The target is a DUF2653 domain-containing protein from Oceanobacillus.

Target sequence: MQKLIIPEEDIVLAICMYIAEEQNMSADDVQVELFYDDYTGFSAEVVTSSGKQEWMTKQIIAALRKWIKENLHADPYAGLKLDLDRRNGIYARLRYNS

Starting minibinder: MSSNESFFERASRRAGERLEEFREIDPEQYEEYRKIFEAAGEEGGSNKAAELLFALFLFIALRLAEA

Predicted structure:
């Protein structure tokens, strides 16, 4: 079993790309910041010209799954999780068979 | 707002860094990834170019994890 680690910076880029495509705007116009809280879990603040919105874990995972499915041709339902540790901060883990 | 480095420039820098790490692992696959990297550079600043570079991130990151 193999693991892919997607660090916080790459998660941010993935969300930017997702919103840029969905809203037909430049990815440069999308700002994303990730958060973790014990009560709400993982979230993202997304700021565009249209305003500010908050994504929760399910939306963050959906954005990552889109790119994994479209670009890696891998099973999009492979074990994808958000996690947090002291060294890496917020990151995503993808477990897959290679 | 990324006033000093565009999204495309960020994506290009990260892809290039991972591409160079990959060269010693599989030089044949490196050449294929390098062609994708260069093609995205020729598109310059488009959302499509950024999508290609992000796809390249994921391919290279996967191959590095397998090494």
């Amino acid at each position: 079993m193999q693991k892919l680690i997607i660090p916080e910076e790459d998660i941010v880029l993935a969300i930017c790309m997702y919103i840029a495509e969905e809203q037909n705007m430049s990815a440069d116009d999308v700002q994303v910041e990730l958060f973790y809280d014990d009560y709400t879990g993982f979230s993202a603040e997304v700021v565009t010209s249209s305003g500010k919105q908050e994504w929760m874990t399910k939306q963050i995972i959906a954005a990552l799954r889109k790119w994994i499915k479209e670009n890696l041709h891998a099973d999009p339902y492979a074990g994808l999780k958000l996690d947090l540790d002291r060294r890496n901060g917020i990151y995503a883990r993808l477990r897959y068979n290679s | 707002m990324s006033s000093n480095e565009s999204f495309f420039e960020r994506a290009s820098r990260r892809a290039g860094e991972r591409l160079e790490e990959f060269r010693e692992i599989d030089p044949e696959q490196y050449e294929e990834y390098r062609k994708i990297f260069e093609a995205a550079g020729e598109e310059g600043g488009s959302n499509k170019a950024a999508e290609l570079l992000f796809a390249l991130f994921l391919f290279i990151a996967l191959r590095l994890a397998e090494a």

All structures and binding effects here are computed predictions, and experiments might show something different.

Problem: In the binder's first helix, F7 lies against target L13, C16, M17, A27 and D28, and its backbone hydrogen-bonds to D28. What follows from F to W at position 7?

Solution: The variant ranks lower, and the starting design remains the baseline, the best so far. The model cannot place the variant with confidence, so it is only an inference that the larger ring fits this patch poorly.

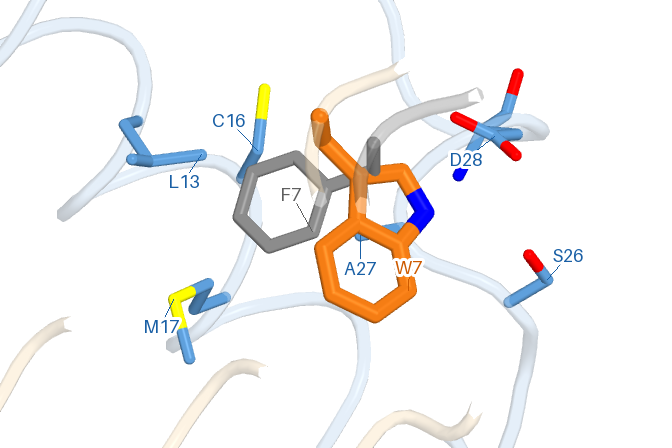
F to W at position 7, with the old side chain gray, the new one orange, and target residues, including L13, C16 and M17, blue. Dashes in these pictures mark polar contacts in a single prediction; a bond that most other predictions lack is treated as absent in the text.

Problem: In the binder's third helix, F59 rests on target N71 and L72. How does F to H at position 59 fare?

Solution: Predicted affinity is about the same, and the baseline stays. Histidine only grazes those residues, and binder F7 loses its packing against target D28. The phenyl ring at 59 seems to contribute little.

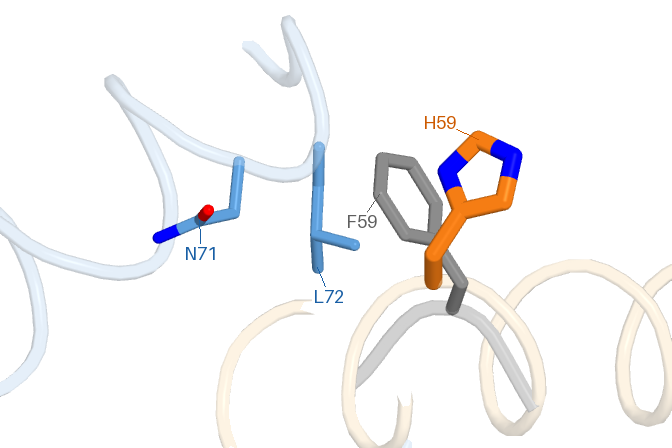
F to H at position 59, beside target N71 and L72.

Problem: One helical turn away, binder A55 touches target N71. What does A to R at position 55 do?

Solution: The rank is essentially unchanged, and the edit is not kept. Arginine reaches target W67 and hydrogen-bonds to N71, but the cost of ordering a long, flexible side chain may cancel those gains.

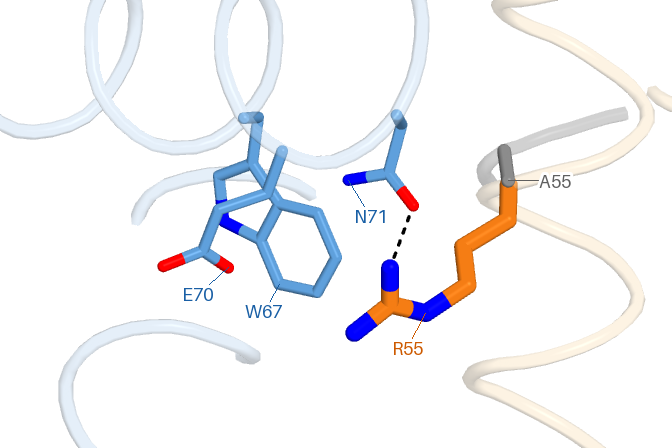
A to R at position 55, with target W67, E70 and N71.

Problem: Binder F8 brushes target D28, while A55 meets target N71. What comes of F to G at position 8 with A to L at position 55?

Solution: The pair is computed to be unfavorable and is dropped. No reliable pose emerges to explain why. Glycine may loosen the first helix, though this round cannot separate its effect from leucine's.

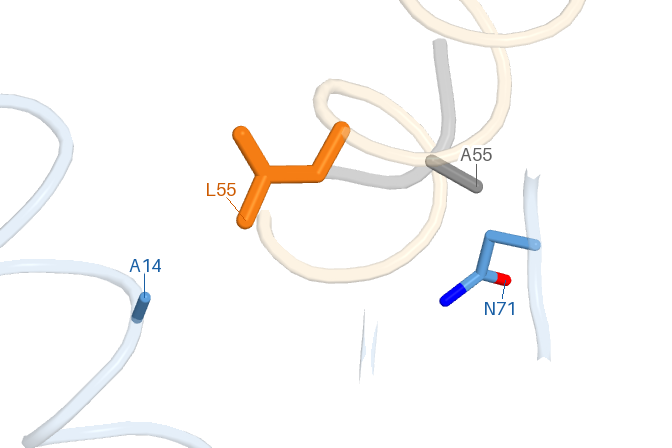
A to L at position 55, laid onto the earlier design's pose near target A14 and N71.

Problem: Binder F7 covers the target patch around L13, C16 and M17, and binder F59 contacts target N71 and L72. What about F to V at position 7 with F to Q at position 59?

Solution: Predicted affinity rises sharply, and this becomes the baseline. Valine gives up target C16 but retains the other contacts, including the backbone bond to D28. Glutamine hydrogen-bonds to the backbone of target N71, and binder R14 gains packing against target D10. A compact nonpolar group and a polar amide plausibly suit these sites better than two rings, but neither edit can claim the gain alone.

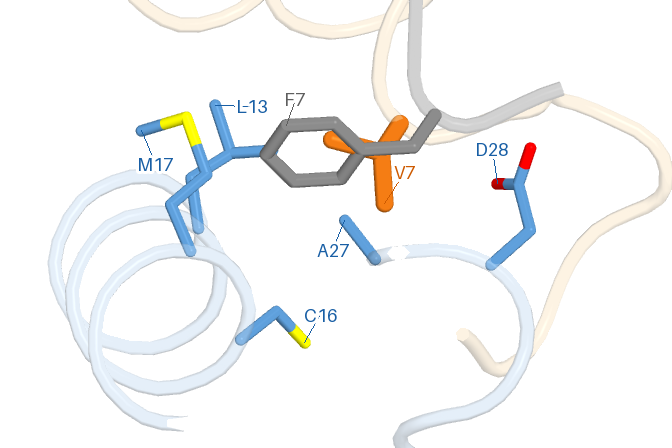
F to V at position 7, among target L13, C16, M17, A27 and D28.

Problem: Binder R10 leans on target L13, and binder A50 just reaches target M17. How does the model judge R to I at position 10 with A to G at position 50?

Solution: The design ranks far lower and is set aside. Its placement on the target is uncertain. Losing arginine's reach could matter, as could putting glycine inside a helix.

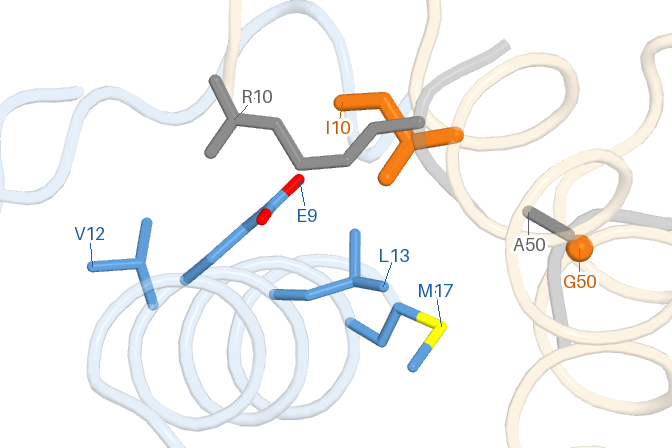
R to I at position 10 and A to G at position 50, with target E9, V12, L13 and M17.

Problem: Binder R13 forms a salt bridge with target E9, and binder Q59 bonds to the backbone of target N71. What happens with R to Y at position 13 and Q to S at position 59?

Solution: Predicted affinity falls steeply, so the baseline holds. Serine preserves the backbone bond, whereas tyrosine finds no lasting contact. The missing salt bridge is the likelier cause, although the shorter side chain at 59 may contribute.

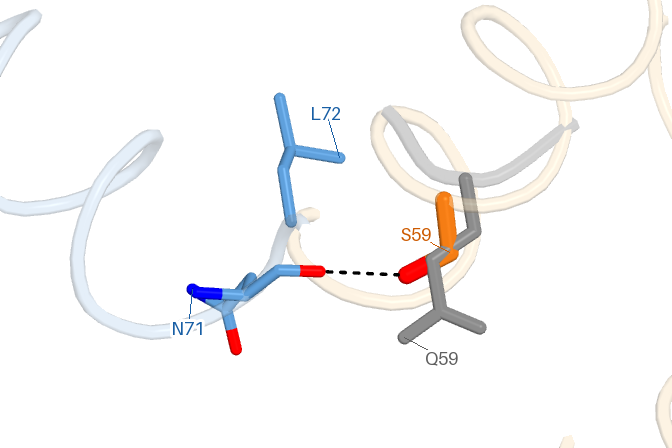
Q to S at position 59, next to target N71 and L72.

Problem: Binder R10 touches target L13, and binder F54 nestles among target L13, A14, M17 and W67. Where do R to T at position 10 and F to Y at position 54 lead?

Solution: By the model, this variant is much less likely to bind, and neither edit stays. Threonine contacts target E9 instead of L13. Tyrosine keeps the ring's contacts and hydrogen-bonds to the backbone of target D10. Burying its hydroxyl may cost more than that bond returns, or the loss of arginine may dominate.

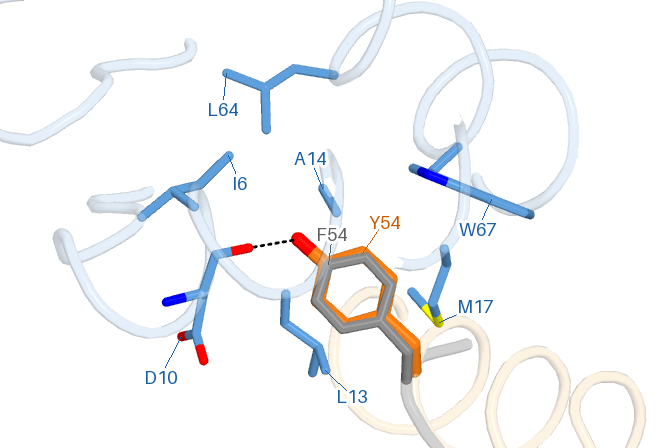
F to Y at position 54, with target residues including D10, L13, M17 and W67.

Problem: In the loop before the first helix, binder S6 skims target D28. What is the effect of S to T at position 6?

Solution: Predicted affinity is higher, and the edit joins the baseline. Threonine settles against target D28. Binder M1 now touches target C16 and forms a backbone-to-backbone hydrogen bond with V30, while binder R10 bonds to the backbone of target E9. The added methyl group may improve local packing and steady the binder's N-terminus.

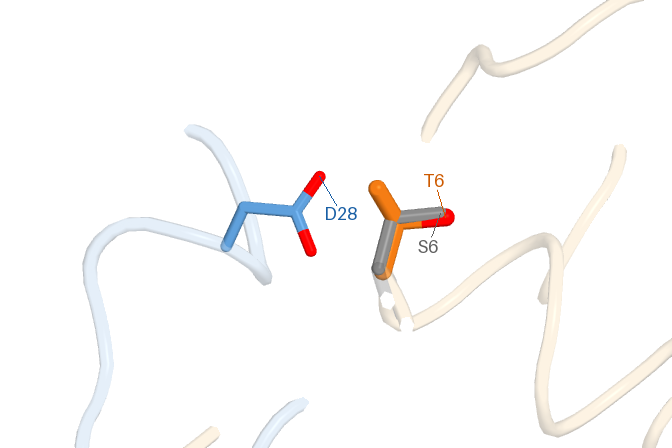
S to T at position 6, beside target D28.

Problem: Binder N47 hydrogen-bonds to the backbones of target M25 and A27 and touches S26, while binder A61 barely meets target L4. How do N to Q at position 47 and A to G at position 61 compare with the baseline?

Solution: They rank much lower and are discarded. Glutamine retains only the bond to A27. Binder T6 also loses its packing on target D28, and binder Q59 its bond to target N71. The longer amide may misalign the interface, or glycine may weaken the third helix.

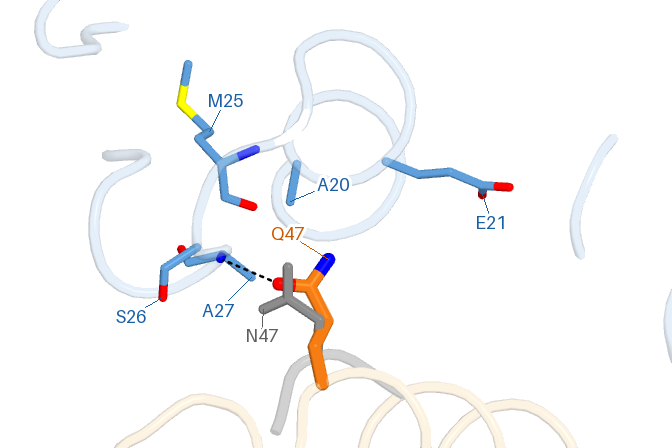
N to Q at position 47, near target M25, S26 and A27.

Problem: Binder V7 sits against target L13, M17, A27 and D28, and binder L62 against target L72 and Y96. What results from V to R at position 7 with L to R at position 62?

Solution: The combination is computed to be strongly unfavorable, leaving the baseline in place. R62 keeps leucine's partners, but R7 moves to target V12, C16 and the V30 backbone, and binder M1 loses its hold on C16 and V30. Arginine appears to displace the N-terminus, and both edits put charge on largely nonpolar surfaces.

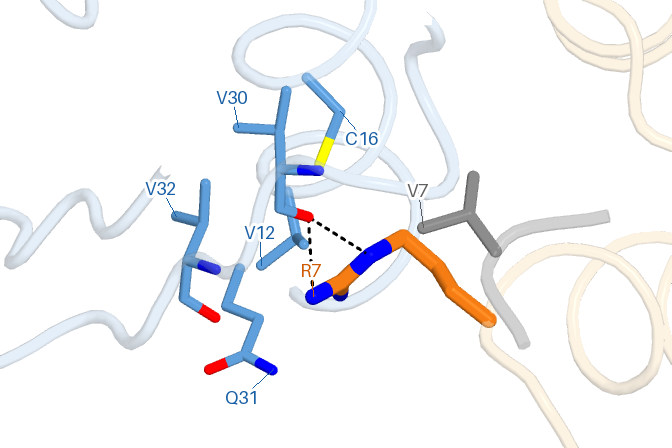
V to R at position 7 near target V12, C16 and V30, with the old binder laid onto the new pose.

Problem: Binder A55 contacts target N71, and binder E66 lightly touches target Q2 and Y96. What do A to Y at position 55 and E to I at position 66 bring?

Solution: Predicted affinity is far lower, and both are dropped. Tyrosine lies against target W67 and isoleucine against target Q2, yet binder M1, R10 and Q59 all lose hydrogen bonds to the target backbone. Accommodating the rigid ring may disturb the wider fit, though its effect is not isolated.

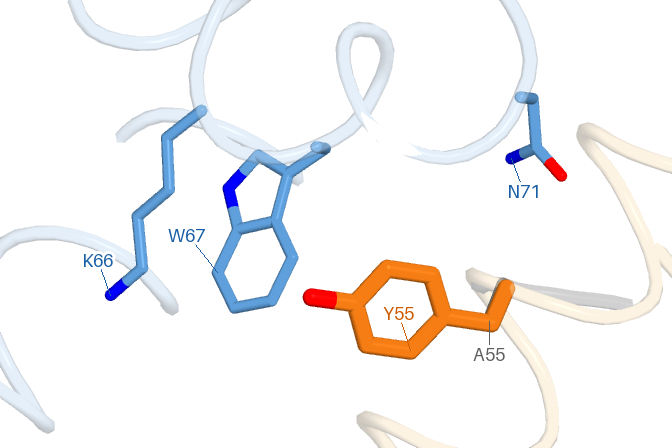
A to Y at position 55, with target K66, W67 and N71.

Problem: Binder N47 bonds to the backbones of target M25 and A27, and binder F57 rests on target D10. What about N to R at position 47 with F to I at position 57?

Solution: This design ranks higher and becomes the baseline. Arginine hydrogen-bonds to the backbones of target A20 and M25, while isoleucine only grazes target D10 and L13. Binder F54 gains contact with target D10 and binder M1 with target V12, though binder R10 loses its backbone bond to target E9. Arginine's long reach and hydrogen-bond donors may suit the backbone carbonyls here, but the credit belongs to the pair.

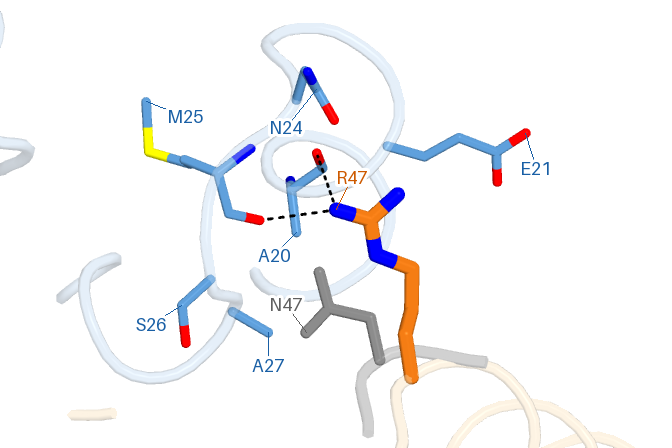
N to R at position 47, with target residues including A20, E21, M25 and A27.

Problem: Binder A50 makes only faint contact with target M17. How does A to V at position 50 turn out?

Solution: It ranks far lower, so alanine stays. Valine reaches target M17 and W67, but the binder shifts. Despite new salt bridges, binder M1 loses its bond to target V30 and binder T6 its packing on target D28. The branched side chain may act as a wedge.

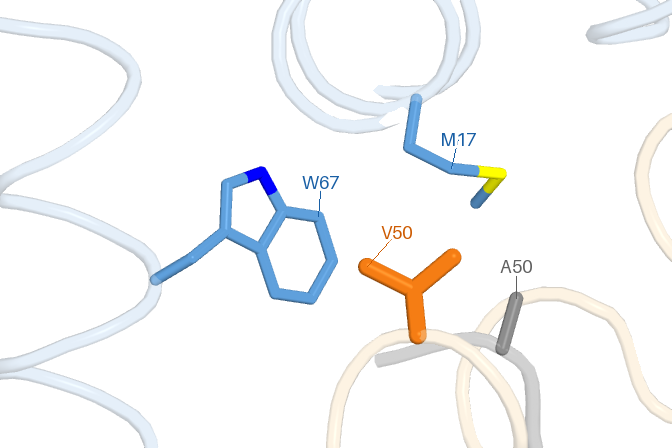
A to V at position 50 beside target M17 and W67, with the old binder laid onto the new pose.

Problem: Binder E51 lies against target W67, close to the like charge of target E21. What does E to K at position 51 change?

Solution: The model finds the variant much less likely to bind, and glutamate is retained. Lysine forms a salt bridge with E21 and touches target M17, but binder M1 and Q59 lose their bonds to the target backbone, and binder R10 its packing on target E9. Those losses may outweigh the local charge match.

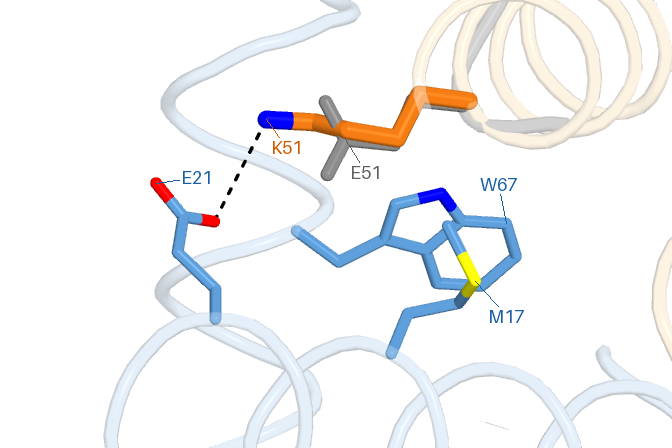
E to K at position 51, with target M17, E21 and W67.

Problem: Binder S12, in the first helix, has no stable contact with the target. What follows from S to A at position 12?

Solution: Predicted affinity falls a long way, and the baseline stands. Alanine makes no steady contact either, yet the pose shifts, costing binder M1 its bond to target V30 and binder T6 its packing on target D28. Local contacts do not explain this result.

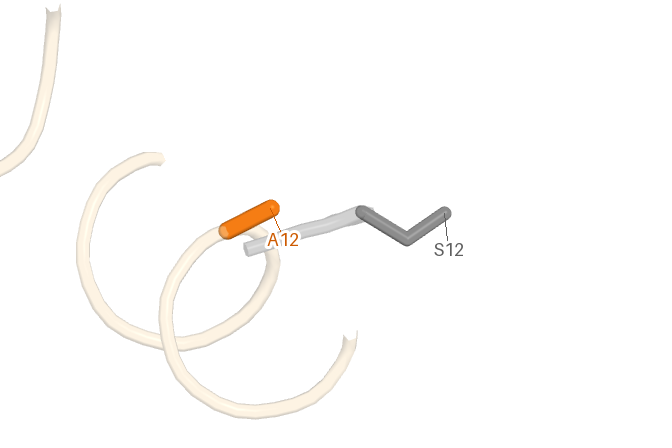
S to A at position 12, with no target residue near enough to be drawn.

The best design ranks far higher than the start. It carries S to T at position 6, F to V at position 7, N to R at position 47, F to I at position 57 and F to Q at position 59.

Final sequence: MSSNETVFERASRRAGERLEEFREIDPEQYEEYRKIFEAAGEEGGSRKAAELLFALILQIALRLAEA

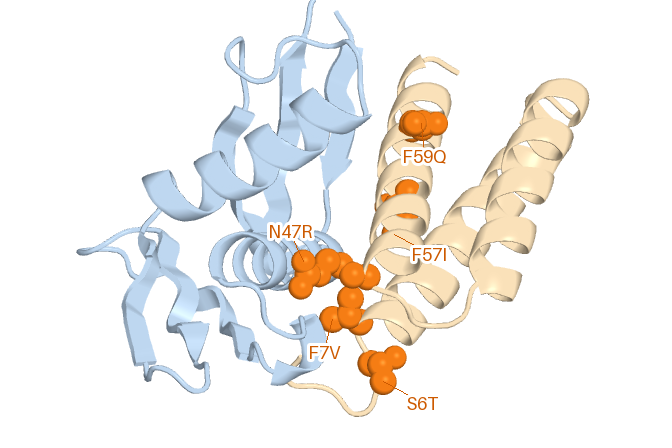
The final complex, with the target pale blue, the binder pale orange and the side chains that differ from the start as orange spheres.

For this target, the predictions favor a nonpolar core: compact binder V7 against target M17 and A27, binder F54 among target L13, A14, M17 and W67, and binder L58 and L62 along target W67, L72 and Y96. Beside it, they favor arginines at 13 and 14 facing the target's acidic E9 and D10, with binder R10 lying across target E9 and L13. At the edges, they favor hydrogen bonds to the target backbone from binder M1, R47 and Q59, along with threonine at 6, the only edit to raise predicted affinity by itself.

The predictions argue against tryptophan at 7, alanine at 12, valine at 50 and lysine at 51. Less certainly, because those edits come in pairs, they also discourage glycine within helices and arginine at 7 or 62. An added contact tends to be computed as unfavorable when it comes at the expense of the hydrogen bonds that binder M1 and Q59 make to the target backbone.